The target was a cupin domain-containing protein from the Terrabacteria group.

Target sequence: MFPVGNPNVAYEKYFTGRTFLAPLTSGQSMGVANVTFIDGAHTFWHIHHGTCQILVAESGSGYVQIWGQEPVELIPGVVFTVPEGVKHWHGAAPGKMMQHLSIMQSNSEVSTEWLEPVDAKFFESLRK

Starting nanobody, numbered sequentially along the chain: QVQLQESGGGLVQAGGSLRLSCAASGSVSSKPVMTWYRQAPGKQREWVATMYSDGSATYASSVEGRFTLSRDNAKNTVYLQMNSLKPEDTAVYYCNLFQLYIQYWGQGTQVTVSS

All structures and changes in binding described here were computed by structure prediction, and none was measured.

The first design combined Asp54Arg and Thr58Asn in CDR2 and came out far behind the starting nanobody in the prediction. Asp54 had hydrogen-bonded to the target's Trp67, while Thr58 only grazed its Gly85. The variant could not be placed reliably. Arginine cannot accept a hydrogen bond as aspartate does, which may have mattered, although either substitution could have been responsible.

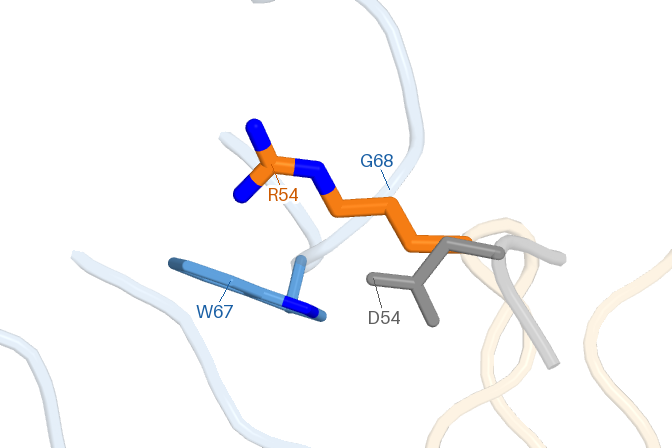
Asp54Arg overlaid on the earlier pose near target Trp67 and Gly68, with the old side chain gray, the new one orange and target residues blue. Dashes in these pictures mark polar contacts in a single prediction; a bond that most other predictions lack is treated as absent in the text.

With Val33Thr in CDR1 and Tyr52Glu in CDR2, predicted affinity was much lower. Val33 had rested against target Gln69, and Tyr52 had packed on target Trp67 and Lys87 while hydrogen-bonding to the Lys87 backbone. No dependable complex emerged, perhaps because glutamate, though opposite in charge to the lysine, lacks the ring's broad packing surface.

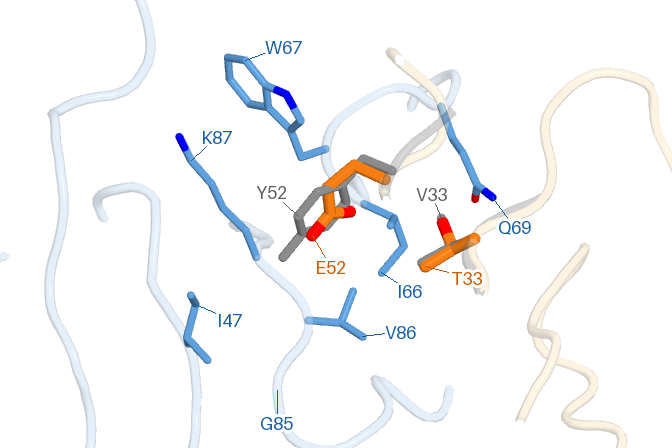
Tyr52Glu and Val33Thr overlaid on the earlier pose, with target residues including Trp67, Gln69 and Lys87.

Pairing Pro32Val in CDR1 with Asp54Arg was strongly disfavored by the calculation. Pro32 had only brushed target Gln69, and the new binding mode was uncertain. A second setback involving Arg54 suggested that the aspartate's bond to target Trp67 was valuable, without isolating its effect.

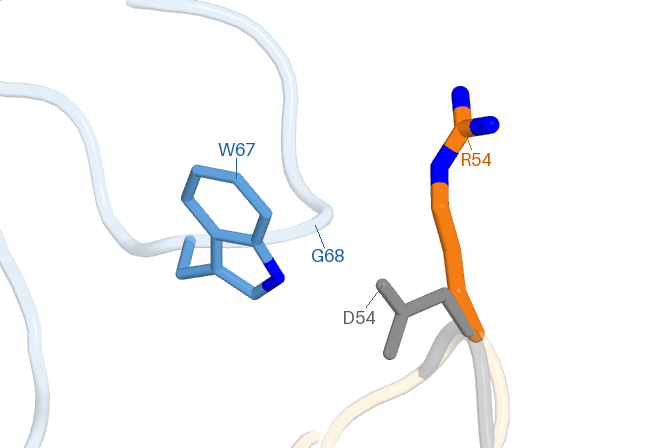
Asp54Arg superimposed on the earlier pose beside target Trp67 and Gly68.

Leu100Ser, alone in CDR3, was expected to give a much weaker binder. Leu100 had made no consistent contact with the target, so the contacts did not explain why the variant lacked a reliable pose.

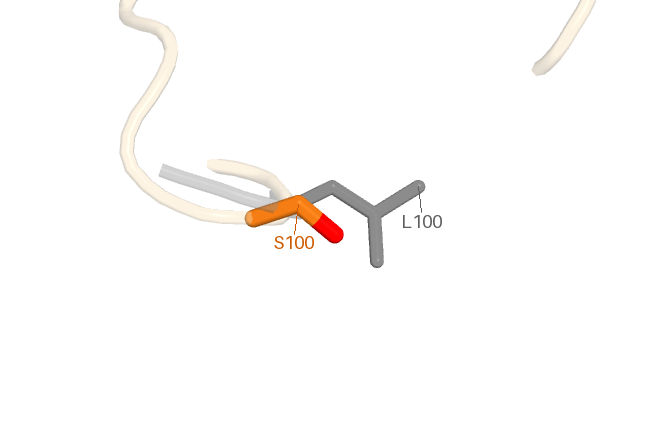
Leu100Ser overlaid on the earlier pose, with no target residue near enough to draw.

The design carrying Ser53Val in CDR2 and Phe98Tyr in CDR3 fell far behind in the prediction. Ser53 had hydrogen-bonded to the backbone of target Gly68, and Phe98 had lain against a hydrophobic patch formed by target Ile66, Phe80 and Pro83. Valine removed a hydroxyl from a polar site, while tyrosine added one to a nonpolar site. Either could have unsettled the complex, which was no longer modelled with confidence.

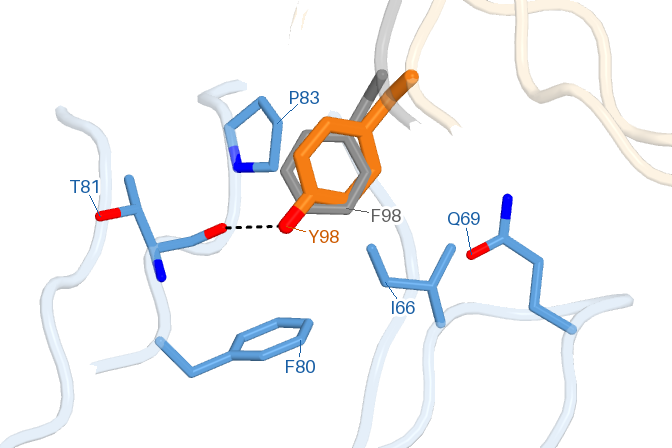
Phe98Tyr with target Ile66, Gln69, Phe80, Thr81 and Pro83.

Ser56Leu in CDR2 raised the predicted affinity. Serine had scarcely reached target Trp67, whereas leucine packed against it, as suits an aliphatic side chain beside an indole ring. This apparently outweighed the loss of a hydrogen bond from binder Thr50 to the backbone of target Gly85. The variant became the best design so far.

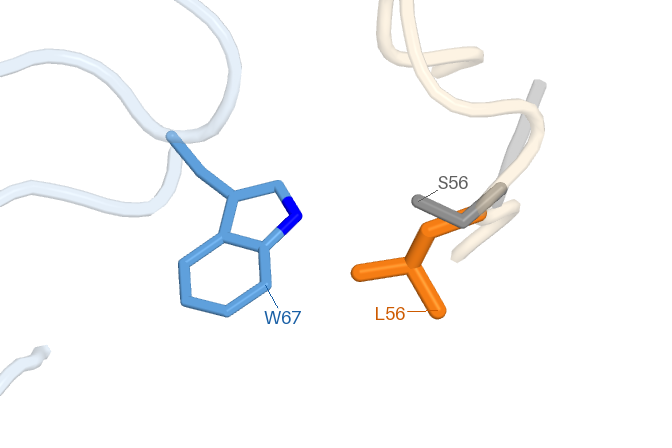
Ser56Leu beside target Trp67.

Adding Val33Gly and Tyr52Phe to it was heavily disfavored by the calculation. Glycine removed the side chain that had met target Gln69, and phenylalanine lacked the hydroxyl that probably bonded to the target's Lys87 backbone. With no trustworthy pose, the two losses could not be weighed separately.

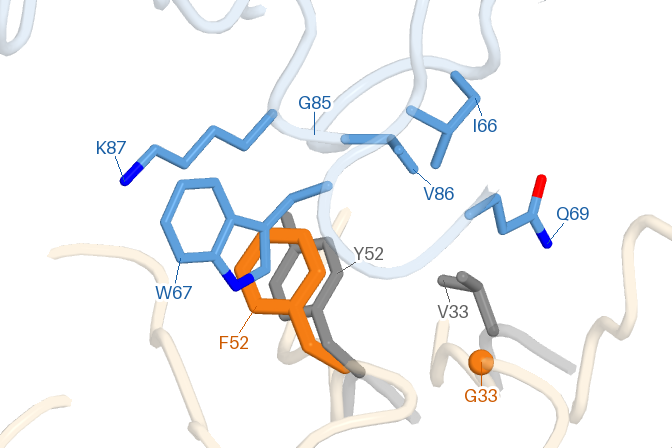
Tyr52Phe and Val33Gly laid onto the earlier pose, with target residues including Trp67, Gln69 and Lys87.

Pro32Ala together with Leu100Ser came out ahead in the prediction, and both joined Leu56 in the best design so far. The contacts offered no explanation: Ala32 skimmed target Gln69 as proline had, and position 100 still had no steady partner. Since Leu100Ser had fared badly in the starting nanobody, its effect seemed to depend on the rest of the sequence, possibly through the shape of the loops.

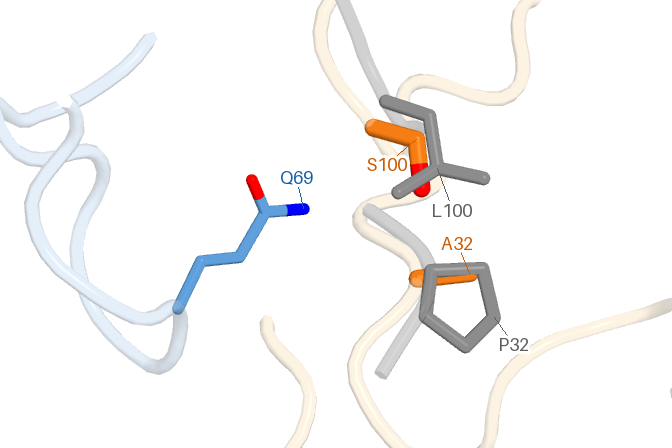
Pro32Ala and Leu100Ser, with target Gln69.

For Thr50Arg in CDR2, predicted affinity dropped sharply. In the best design so far, Thr50 had regained its hydrogen bond to the backbone of target Gly85. A site so close to the target's main chain probably had little room for a long, charged arginine, and the variant found no convincing placement.

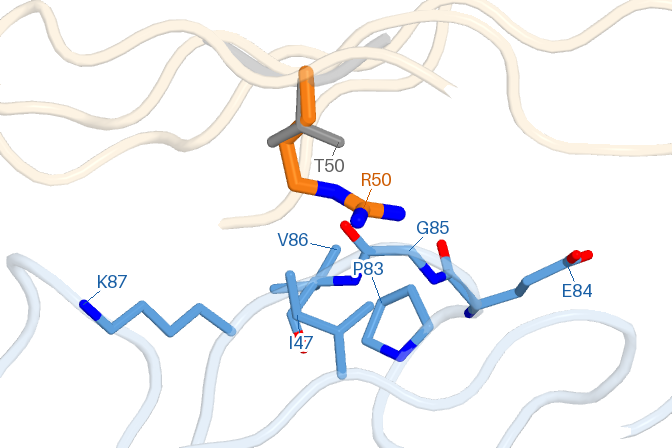
Thr50Arg overlaid on the earlier pose near target Ile47 and the loop from Pro83 to Lys87.

Tyr52Asp with Phe98Ile was expected to be a far weaker binder. These substitutions removed the ring lying against target Trp67 and Lys87 and the ring covering target Ile66, Phe80 and Pro83. Phe98 had by then also formed a backbone hydrogen bond to target Gln69. The pose became uncertain, plausibly because neither smaller side chain could supply the same surface.

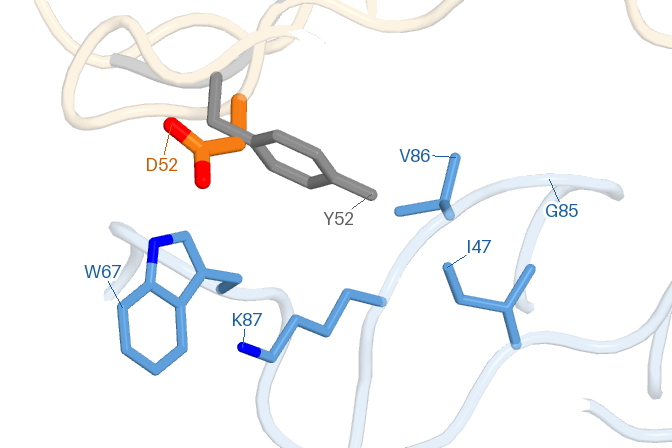
Tyr52Asp superimposed on the earlier pose, with target Ile47, Trp67, Gly85, Val86 and Lys87.

On its own, Thr58Ile was strongly disfavored by the calculation. Threonine's marginal contact with target Gly85 hardly accounted for the loss of a well-defined complex. Isoleucine is larger and has no hydroxyl, so crowding or a change within CDR2 was possible.

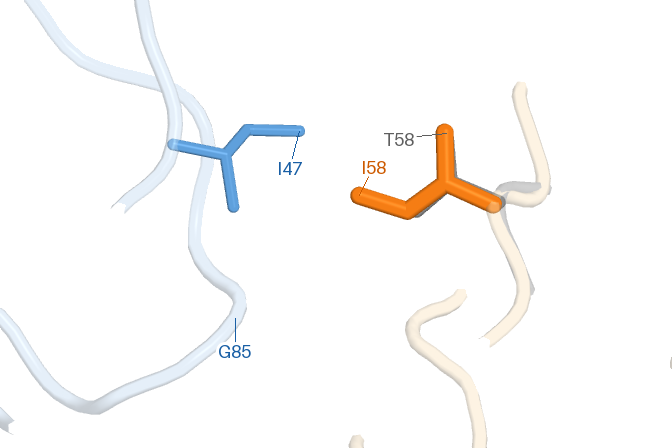
Thr58Ile near target Ile47 and Gly85.

Ile102Val in CDR3 left predicted affinity about the same. Neither residue engaged the target consistently, so shortening the side chain had little to alter at the interface. Ile102 was retained.

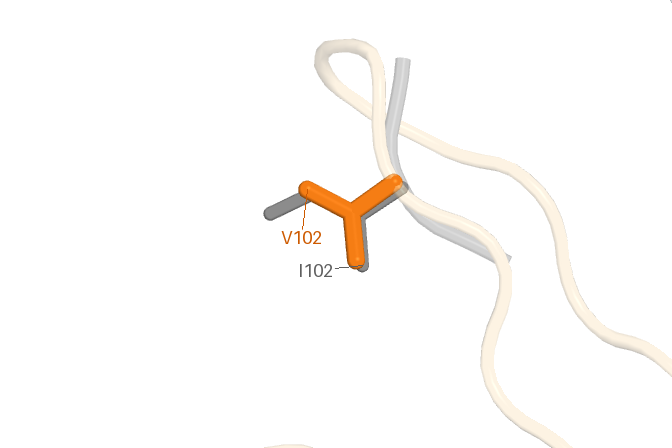
Ile102Val, with no target residue within drawing range.

Lys31Ser in CDR1 came out roughly level with the best design so far in the prediction. Serine kept the backbone hydrogen bond to target Gln69 and also packed against that residue. A bond made through the main chain can survive a change of side chain, which probably explained the tolerance. Lys31 stayed.

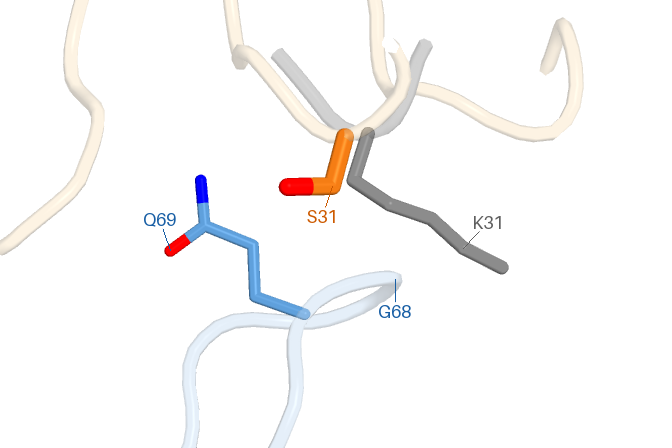
Lys31Ser beside target Gly68 and Gln69.

Leu56Ser, restoring the original residue, was combined with Tyr101Gly in CDR3, and the result was expected to be a stronger binder. Leu56 had by this stage only a glancing contact with target Trp67, as did the serine that replaced it. Tyr101 had packed on target Val72 and Phe80, whereas glycine merely grazed Phe80. Reduced packing did not explain a gain, though glycine may have let CDR3 settle more comfortably. This pair was carried forward into the best design so far.

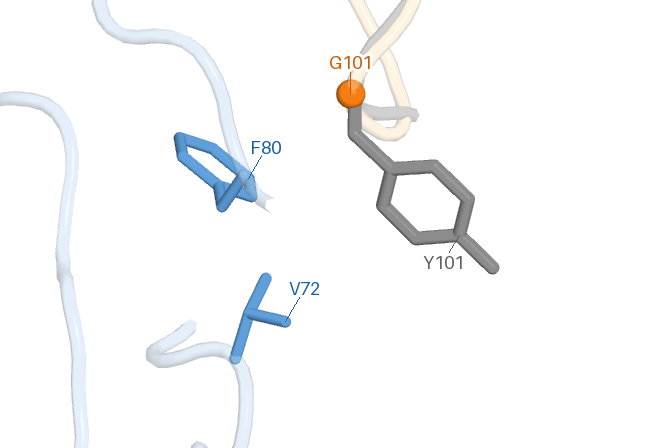
Tyr101Gly with target Val72 and Phe80.

Tyr52Ala put the next design far behind in the prediction. A methyl group could reproduce neither the packing on target Trp67 and Lys87 nor, presumably, the bond to the Lys87 backbone, and no reliable pose remained. Made alone, this substitution tied the loss to position 52.

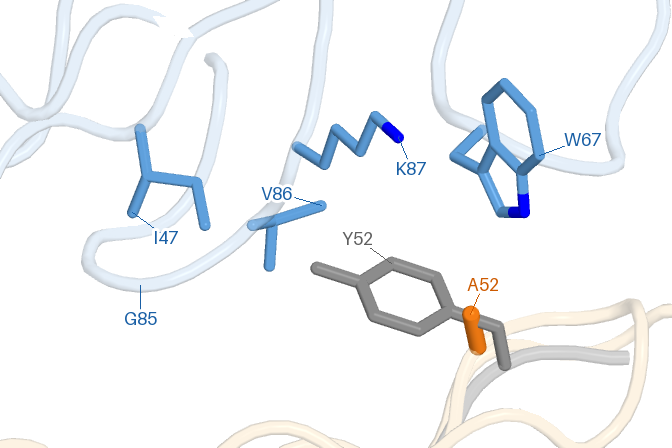
Tyr52Ala overlaid on the earlier pose, with target Ile47, Trp67, Gly85, Val86 and Lys87.

Predicted affinity was much lower for Tyr52Phe with Ser56Gly, and the placement was doubtful. Ser56 had been only in light contact with target Trp67, making tyrosine's missing hydroxyl the likelier cause, although glycine could also have loosened CDR2.

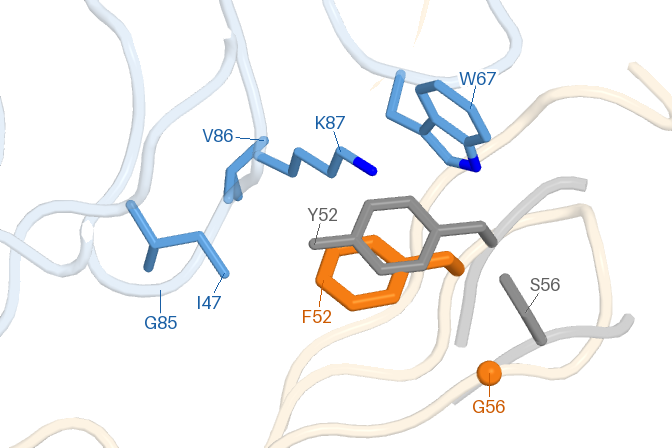
Tyr52Phe and Ser56Gly, with target Ile47, Trp67, Gly85, Val86 and Lys87.

Thr58Asp with Gly101Tyr was disfavored by a wide margin in the calculation. Asp58 lay against target Ile47, where threonine had only skirted Gly85, and Tyr101 recovered its packing on target Val72 and Phe80. The added contact thus brought no net benefit. A carboxylate beside a hydrophobic isoleucine may have been costly, but the return of tyrosine could also have contributed.

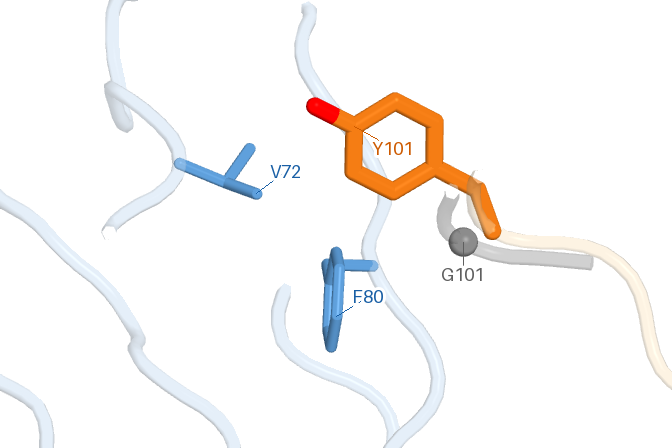
Gly101Tyr with target Val72 and Phe80.

Tyr52Phe by itself was expected to yield a much weaker binder. The ring still packed on target Trp67 and Lys87 and also met Val86, but the hydrogen bond to the Lys87 backbone disappeared. Elsewhere, binder Lys31 gained contact with target Gly68, and binder Tyr37 lost its packing on target Glu84. The comparison suggested that the ring was insufficient without its hydroxyl.

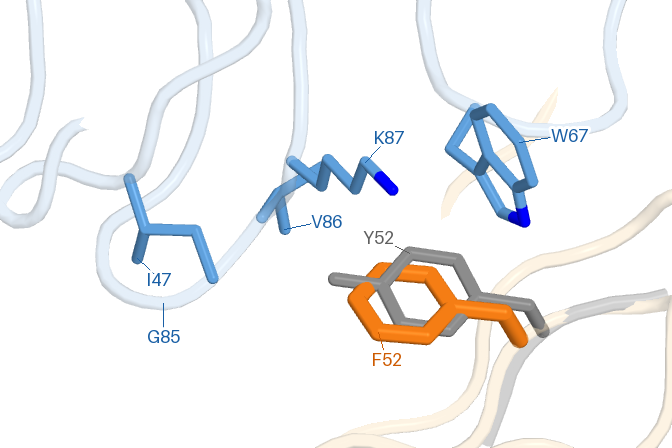
Tyr52Phe among target Ile47, Trp67, Gly85, Val86 and Lys87.

The best design overall carried Pro32Ala, Leu100Ser and Tyr101Gly, with position 56 back at serine. Its interface was modelled with confidence, and its predicted affinity was far higher than that of the starting nanobody.

Final sequence: QVQLQESGGGLVQAGGSLRLSCAASGSVSSKAVMTWYRQAPGKQREWVATMYSDGSATYASSVEGRFTLSRDNAKNTVYLQMNSLKPEDTAVYYCNLFQSGIQYWGQGTQVTVSS

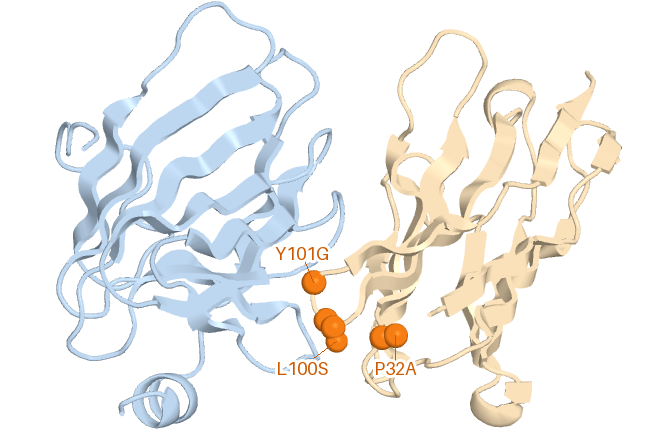
The final complex, with the target pale blue, the binder pale orange and side chains that differ from the start as orange spheres.

Taken together, the predictions favored a binder that paired aromatic packing with hydrogen bonds to the backbone of the target's loops. The clearest requirement was tyrosine at binder position 52, with its ring on target Trp67 and Lys87 and its hydroxyl available to the Lys87 backbone. Around it, short polar side chains were favored: Thr50 for the target's Gly85 backbone, Ser53 for its Gly68 backbone and Asp54 for its Trp67. Phe98 provided a nonpolar ring for target Ile66, Phe80 and Pro83, although the evidence at positions 53, 54 and 98 came only from paired substitutions.

Other binder residues completed the modelled interface. Tyr37 bonded to the backbone of target Glu84, Trp47 covered target His49, Glu84 and Gly85, and Gln103 rested on target Pro83, but none of these was varied. Val33 ended against target Val86. Lys31 held target Gln69 through a backbone bond and formed a salt bridge with target Glu70, though serine had served about as well earlier.

The calculations argued against replacing Tyr52, even with phenylalanine, against arginine at position 50 and probably 54, and against changing Thr58 despite its slight contact. In combination, they favored small residues at positions 32, 100 and 101, which made little or no contact with the target, and gave no reason to pursue the extra packing of a large ring at position 101.